Client: What surface does this binder cover?

Consultant: A mostly helical face of a bacterial DUF1311 domain-containing protein, where leucines, alanines and aromatic rings lie among charged side chains. The structures and binding changes we discuss are all computed, not measured.

Client: Here is the target: MLFVLPGQGVGEEKGEKHPIDVWVDKCFDQAPQEYSLTQDLAILKCLAQAYEMWDKELNKVYKKLMQQLNRTEKKLLKDSQRKWLVYRDAEFKFIDTWQDLPGFDAAFLRYTRKIEIIRSRVSQLELYLRKDTEE

And the starting minibinder, 88 residues long: MSRENMNPSEKNRDYMFRQAGKVIVDPFEKNPGDPAARQEAIKGLRFLLEEAKKFSAELAKIVEELIEEMEKPDPDEEKIKELKKKLE

Structure prediction before any mutation:
Amino acid sequence: MLFVLPGQGVGEEKGEKHPIDVWVDKCFDQAPQEYSLTQDLAILKCLAQAYEMWDKELNKVYKKLMQQLNRTEKKLLKDSQRKWLVYRDAEFKFIDTWQDLPGFDAAFLRYTRKIEIIRSRVSQLELYLRKDTEE
Amino acid sequence: MSRENMNPSEKNRDYMFRQAGKVIVDPFEKNPGDPAARQEAIKGLRFLLEEAKKFSAELAKIVEELIEEMEKPDPDEEKIKELKKKLE
Repeated sequence: MLFVLPGQGVGEEKGEKHPIDVWVDKCFDQAPQEYSLTQDLAILKCLAQAYEMWDKELNKVYKKLMQQLNRTEKKLLKDSQRKWLVYRDAEFKFIDTWQDLPGFDAAFLRYTRKIEIIRSRVSQLELYLRKDTEE
Repeated sequence: MSRENMNPSEKNRDYMFRQAGKVIVDPFEKNPGDPAARQEAIKGLRFLLEEAKKFSAELAKIVEELIEEMEKPDPDEEKIKELKKKLE
């Protein structure tokens, strides 16, 4: 068993997958199970949708967190997020040129890498959220 | 929607699906006389067309023109090359 790096998983809660990851698993399960052009396109469609779902999730978590923060914290997080967007764009540019794989494998790798960047930021911001049940 | 007005998520999807179109056409270009290669390309392009209609009229049009040309009894290989270049 290989070691697991910090920040590699999306959910911090043990044993439960994020609802988006559950949706993605179902999407992949519905694709054809043999190698084919149709399988490749179905997987690409799943990845495109997963990307959009995580992008929306990031916006939701950021907005929810901003509603909880005081004035100083809001300014610091807003600056942090602005700089993260610059980092994201630079990393996406690198990903688009990294690993010149044949066929659909490049698209799958690149989409997966980009999704992980967004997912990782969602996880980071979720750590700062207060639970609504006590407050 | 023009490409310059797309948000980052839309730009990424447009880029990835344009690359998919090029991959779909490649086997036909390598074997233009092979009916099986042509049928497989048309099948893939029809799938791509249905997805492109959801987010890009420009991409959908390029894909439609590719399908129309490939369905001809004697597809013009240079026209297909030109259309594939529009996916870039």

The first candidate changes binder phenylalanine 17 to lysine. In helix 1, that ring rests against the target's Leu44 and Ala48. Does the variant hold on more tightly?

Consultant: Seemingly not; its predicted grip loosens sharply, and no reliable binding position emerges. A charge probably suits this nonpolar patch poorly.

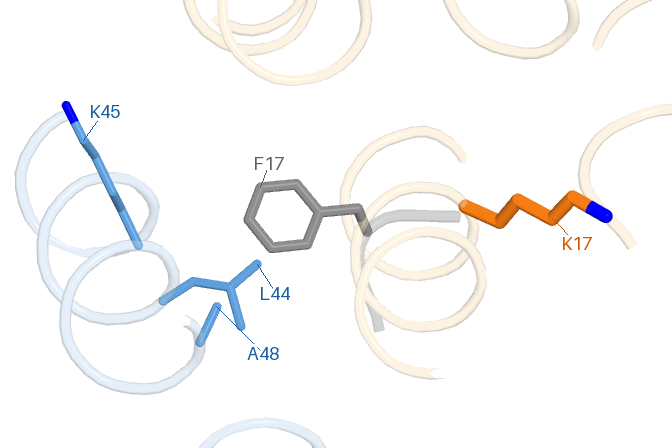
Phenylalanine 17 to lysine, overlaid on the earlier pose, with the old side chain gray, the new orange, and target Leu44, Lys45 and Ala48 blue. These views use one predicted model apiece and draw its polar contacts as dashes; only those that persist from model to model count as bonds in the text.

Client: Binder Gly44, in helix 2, only grazes target Leu37 and Leu41. After glycine 44 to alanine, how well does it bind?

Consultant: Better, by prediction, so this becomes the current lead. Ala44 settles against target Leu37, while binder Phe47 reaches target Ala42 and binder Leu48 meets target Leu41. The methyl may fill a gap and steady the helix.

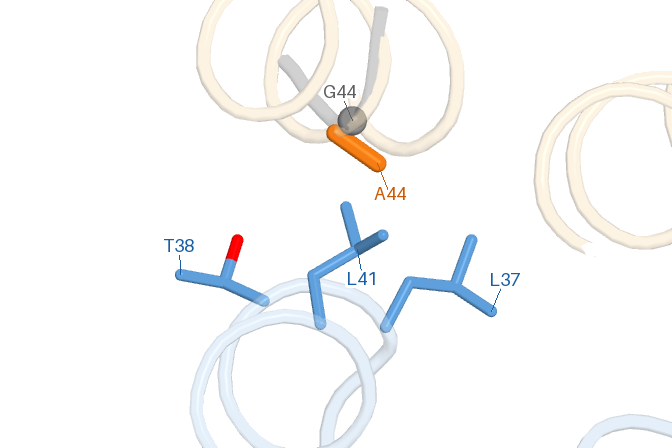
Glycine 44 to alanine, beside target Leu37, Thr38 and Leu41.

Client: Binder Ser9 touches target Tyr51, and binder Phe47 covers target Thr38, Leu41 and Ala42. Would serine 9 to tyrosine plus phenylalanine 47 to glutamine tighten or loosen the grip?

Consultant: Loosen it greatly, the prediction says, leaving no dependable arrangement. Losing the ring's packing is a plausible cause, but the two effects cannot be separated.

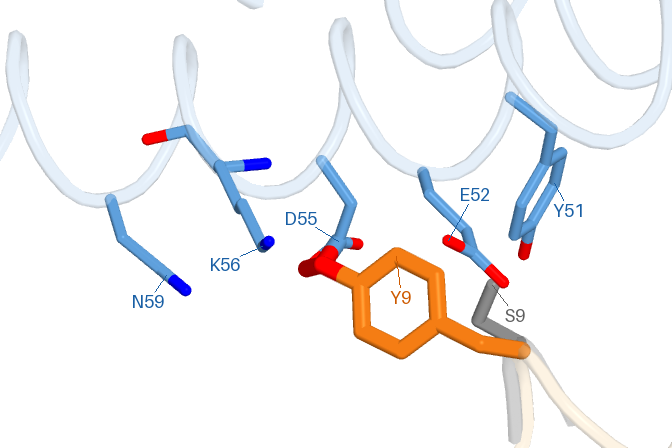
Serine 9 to tyrosine, near target Tyr51, Glu52 and Asp55.

Client: Would serine 9 to methionine with arginine 13 to valine strengthen the grip? In helix 1, the serine meets target Tyr51, while the arginine touches target Ala48 and forms a salt bridge with Glu52.

Consultant: No, modelled binding is much weaker, with no convincing placement. Valine cannot keep that bridge, though methionine may contribute too.

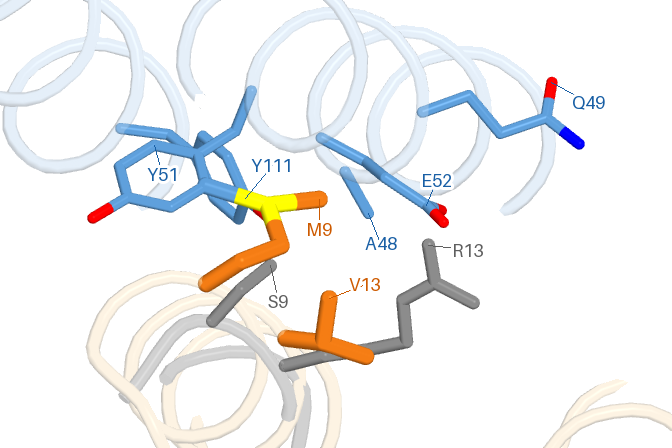
Serine 9 to methionine and arginine 13 to valine, near target Ala48, Tyr51 and Glu52.

Client: Binder Glu51, in helix 2, lies against target Lys45 in a salt bridge. Does the glutamate 51 to glutamine variant hold on more tightly?

Consultant: Seemingly not; its computed grip loosens. Glutamine still touches the lysine but loses the bridge, suggesting that the charge matters.

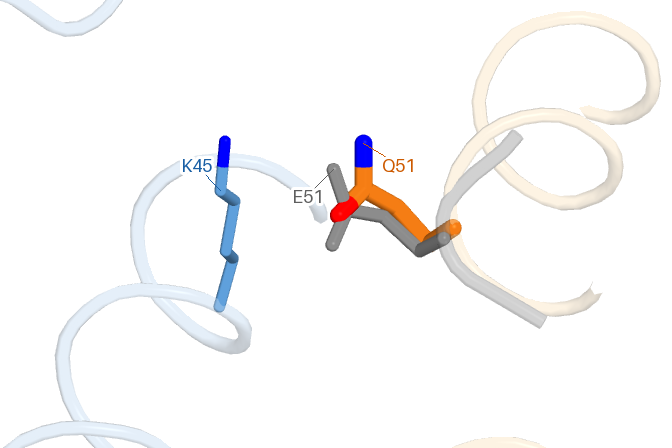
Glutamate 51 to glutamine, beside target Lys45.

Client: How well does it bind after alanine 44 to arginine and phenylalanine 47 to leucine? The alanine contacts target Leu37, and the ring target Thr38, Leu41 and Ala42.

Consultant: Probably far less well; the prediction finds no trustworthy fit. Arginine may crowd a nonpolar spot, and leucine may cover less than the ring.

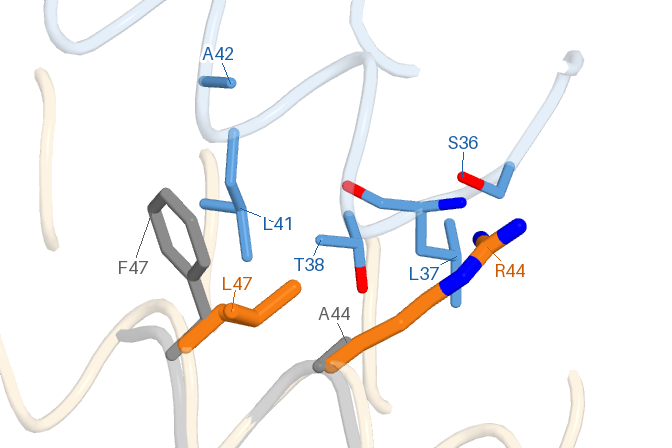
Alanine 44 to arginine and phenylalanine 47 to leucine, overlaid on the earlier pose near target Leu37, Thr38, Leu41 and Ala42.

Client: Back at the bridge to target Lys45, would glutamate 51 to aspartate tighten or loosen the grip?

Consultant: Loosen it, as modelled. The bridge survives and binder Phe17 gains contact with that lysine, but binder Arg13 leaves target Ala48. Perhaps the shorter side chain forces a shift, so reach matters alongside charge.

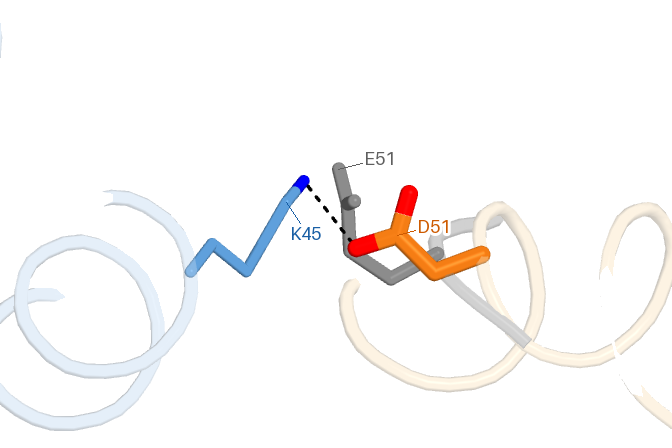
Glutamate 51 to aspartate, beside target Lys45.

Client: Binder Asn12, in helix 1, touches and hydrogen-bonds to target Lys114. Would asparagine 12 to aspartate strengthen the grip?

Consultant: No, predicted binding stays roughly level, so the current lead keeps asparagine. Aspartate bridges to target Lys114 and hydrogen-bonds to Tyr51, but sits near the target's negative Asp96, while binder Arg13 loses target Ala48. Gains and costs may cancel.

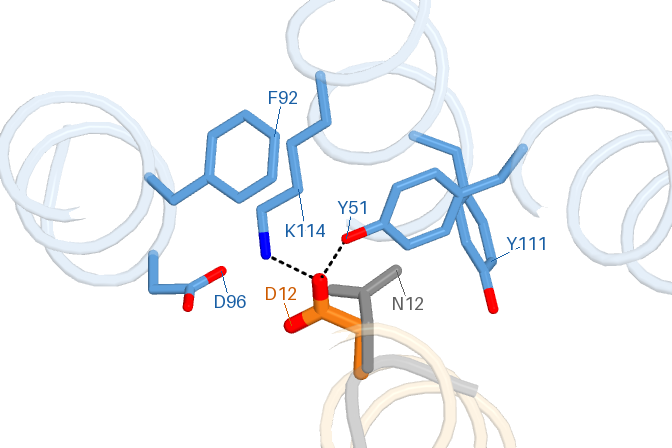
Asparagine 12 to aspartate, among target Tyr51, Asp96 and Lys114.

Client: Does glutamate 51 to alanine, again replacing the partner of target Lys45, give a tighter hold?

Consultant: Seemingly not; the expected grip is far looser, with no clear docking. Alanine offers neither charge nor reach, which may explain why it fares worse than glutamine or aspartate.

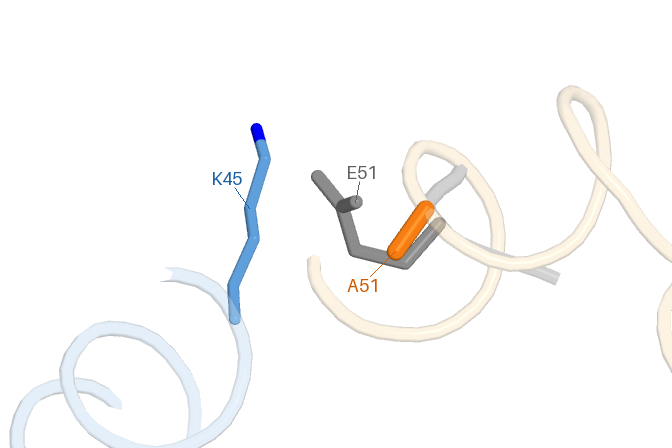
Glutamate 51 to alanine, beside target Lys45.

Client: After phenylalanine 47 to tryptophan, changing the ring over target Thr38, Leu41 and Ala42, how well does it bind?

Consultant: Less well, by prediction. Tryptophan keeps those neighbours and adds target Lys45, as does binder Phe17. These contacts do not explain the decline.

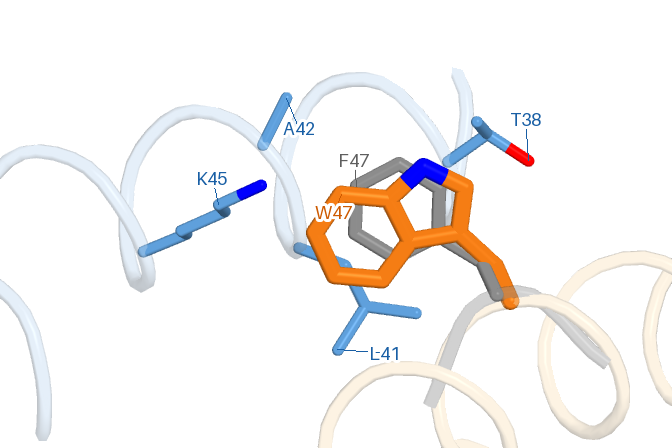
Phenylalanine 47 to tryptophan, with target Thr38, Leu41, Ala42 and Lys45.

Client: Binder Met16 nestles against target Ala107, Arg110 and Tyr111. Would methionine 16 to proline tighten or loosen the grip?

Consultant: Loosen it severely in the prediction, with no credible complex. Proline lacks the backbone hydrogen a helix needs and probably distorts helix 1.

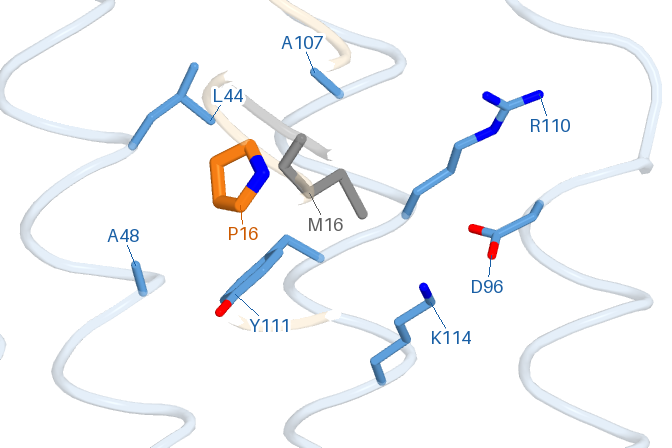
Methionine 16 to proline, near target Ala107, Arg110 and Tyr111.

Client: Next door, binder Tyr15 just brushes target Asp96 and Arg110. Would tyrosine 15 to lysine strengthen the grip?

Consultant: Yes, it strengthens computed binding, and Lys15 joins Ala44 in the current lead. It forms a salt bridge with target Asp96, apparently putting an underused position to work.

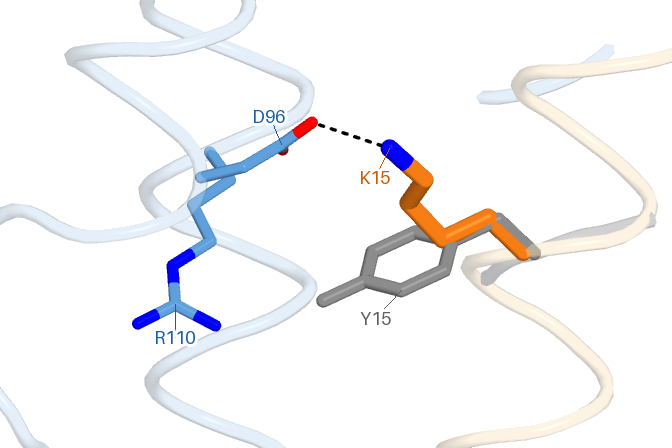
Tyrosine 15 to lysine, beside target Asp96 and Arg110.

Client: Binder Ala41, in helix 2, hardly reaches target Leu37. Does the alanine 41 to threonine variant hold on more tightly?

Consultant: Seemingly not; its modelled grip stays similar, and alanine remains. Threonine is equally peripheral, which may be why. Elsewhere, binder Lys15 gains packing against target Asp96, while binder Ile24 loses target Leu37.

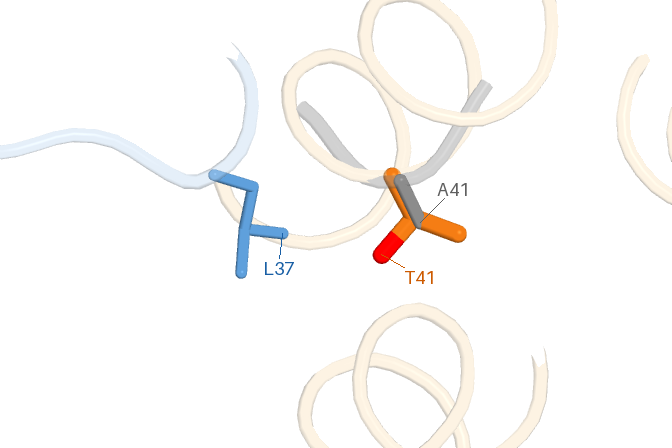
Alanine 41 to threonine, near target Leu37.

Client: How well does it bind after serine 9 to valine and methionine 16 to glutamate? The serine touches target Tyr51, and the methionine now target Ala107 and Tyr111.

Consultant: Better, the prediction suggests, and both mutations enter the current lead. Val9 spans target Tyr51, Glu52 and Asp55, and binder Asn12 also meets that tyrosine. Glu16 keeps methionine's contacts and bridges to target Arg110, despite the target's like-charged Asp96 nearby. Broader packing, the bridge or both could be responsible.

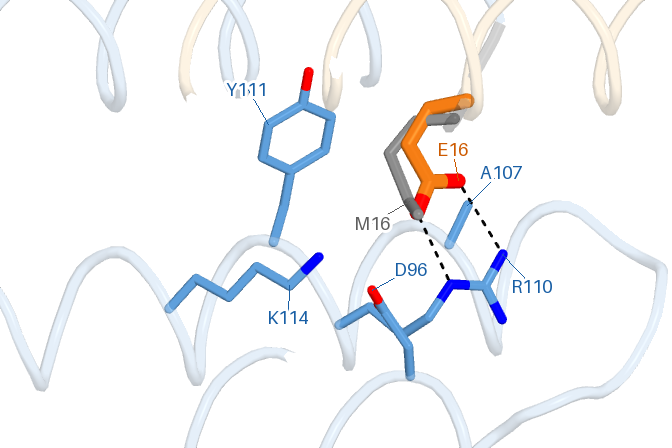
Methionine 16 to glutamate, among target Asp96, Ala107, Arg110 and Tyr111.

Client: Binder Ile24, in helix 1, sits against target Leu41 and Phe104. Would isoleucine 24 to tyrosine tighten or loosen the grip?

Consultant: Loosen it markedly, as computed, leaving the binder's position uncertain. The larger, polar-tipped ring may not fit between those nonpolar residues.

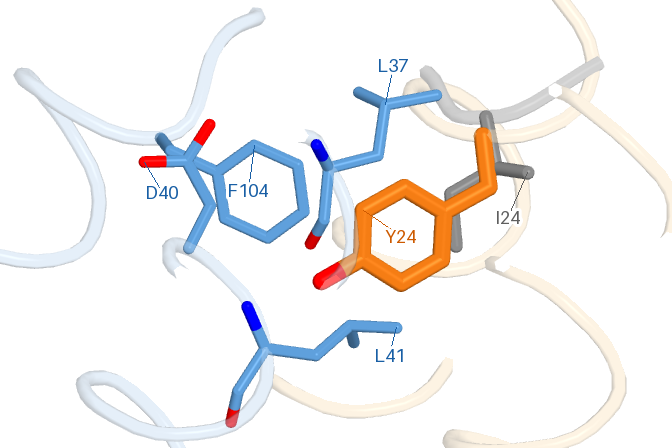
Isoleucine 24 to tyrosine, overlaid on the earlier pose near target Leu37, Leu41 and Phe104.

Client: Would glutamate 16 to leucine strengthen the grip? The glutamate touches target Ala107 and Tyr111 and pairs with Arg110.

Consultant: No, predicted binding weakens greatly, without a reliable placement. Leucine cannot form the bridge, but uncharged methionine serves in earlier candidates, so leucine's branched shape may also be at fault.

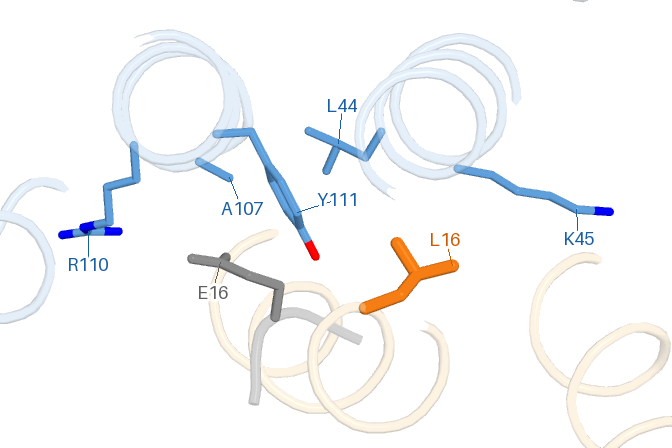
Glutamate 16 to leucine, near target Ala107, Arg110 and Tyr111.

Client: Binder Phe47 now covers target Thr38, Leu41, Ala42 and Lys45. Does the phenylalanine 47 to isoleucine variant hold on more tightly?

Consultant: Seemingly not; its modelled grip is far looser. Isoleucine makes no consistent target contact, and binder Val23 loses target Gly103. This patch appears to need a flat ring's reach.

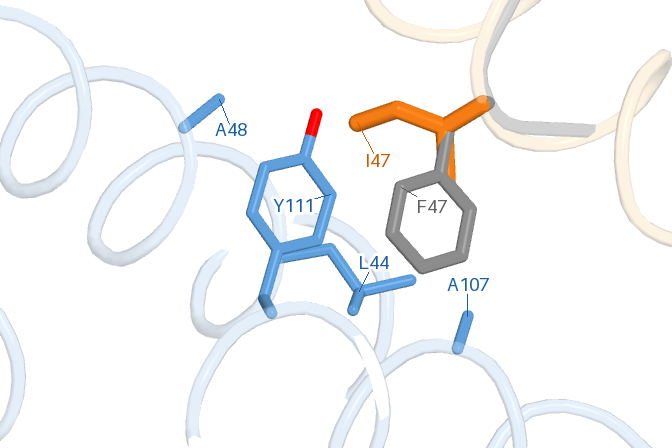
Phenylalanine 47 to isoleucine, with the old binder overlaid on the new pose and target Leu44, Ala48, Ala107 and Tyr111 drawn.

Client: Binder Arg13 touches target Ala48 and pairs with Glu52; binder Ala44 meets target Leu37. After arginine 13 to glutamate and alanine 44 to phenylalanine, how well does it bind?

Consultant: Far less well, by prediction, with no settled arrangement. Repulsion from target Glu52, crowding at Leu37 or both could explain it.

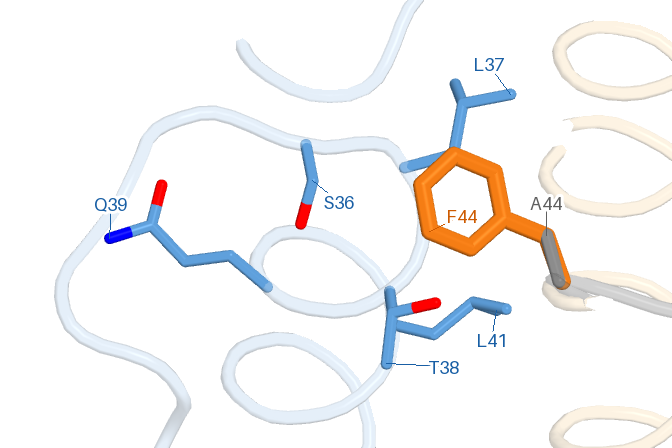
Alanine 44 to phenylalanine, overlaid on the earlier pose near target Leu37, Thr38 and Leu41.

Client: Would arginine 13 to tryptophan with glutamate 40 to tryptophan tighten or loosen the grip? The arginine has those same partners; the glutamate, in helix 2, touches target Leu37 and hydrogen-bonds to its backbone.

Consultant: Loosen it drastically, as modelled, and no dependable complex appears. Both mutations trade a polar partner for bulk, so either may be costly.

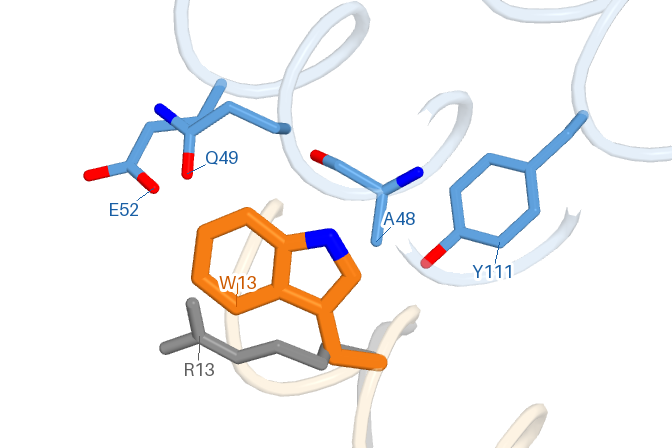
Arginine 13 to tryptophan, overlaid on the earlier pose near target Ala48 and Glu52.

Client: Which design is best overall?

Consultant: The current lead, carrying glycine 44 to alanine, tyrosine 15 to lysine, serine 9 to valine and methionine 16 to glutamate. It is predicted to bind far better than the start, with a confidently modelled interface.

Its sequence is: MSRENMNPVEKNRDKEFRQAGKVIVDPFEKNPGDPAARQEAIKALRFLLEEAKKFSAELAKIVEELIEEMEKPDPDEEKIKELKKKLE

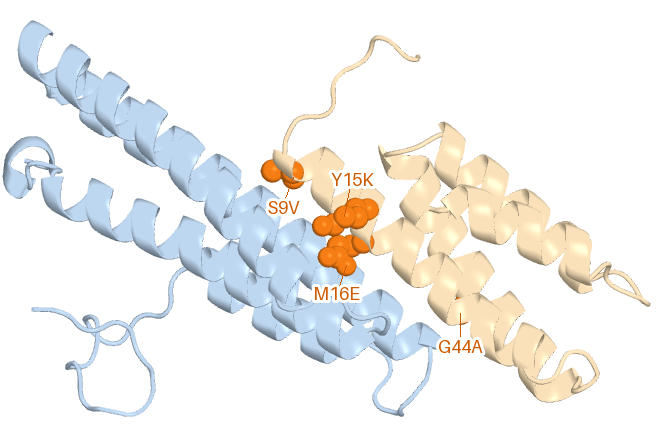
The whole final complex, with the target pale blue, the binder pale orange and side chains that differ from the start as orange spheres.

Client: So what does this target want from a binder?

Consultant: The predictions favor a closely fitted nonpolar core. That means binder Phe17 on target Leu44 and Ala48, binder Ile24 between target Leu41 and Phe104, binder Phe47 across target Thr38, Leu41, Ala42 and Lys45, and a small alanine at binder position 44 against target Leu37.

Around it, they favor complementary charges: binder Arg13, Lys15 and Glu16 opposite target Glu52, Asp96 and Arg110 respectively. Binder Val9 adds packing, though its benefit is inseparable from that of Glu16, and Arg13 is only ever changed alongside another residue. Glutamate is the preferred choice at binder position 51, beside target Lys45, although the final model shows contact there without a salt bridge.

They argue against lysine at binder position 17, proline or leucine at 16, tyrosine at 24, replacing Phe47, shortening or neutralizing Glu51, and probably bulk at 44. Matching each patch's shape and charge appears to count for more than simply adding contacts.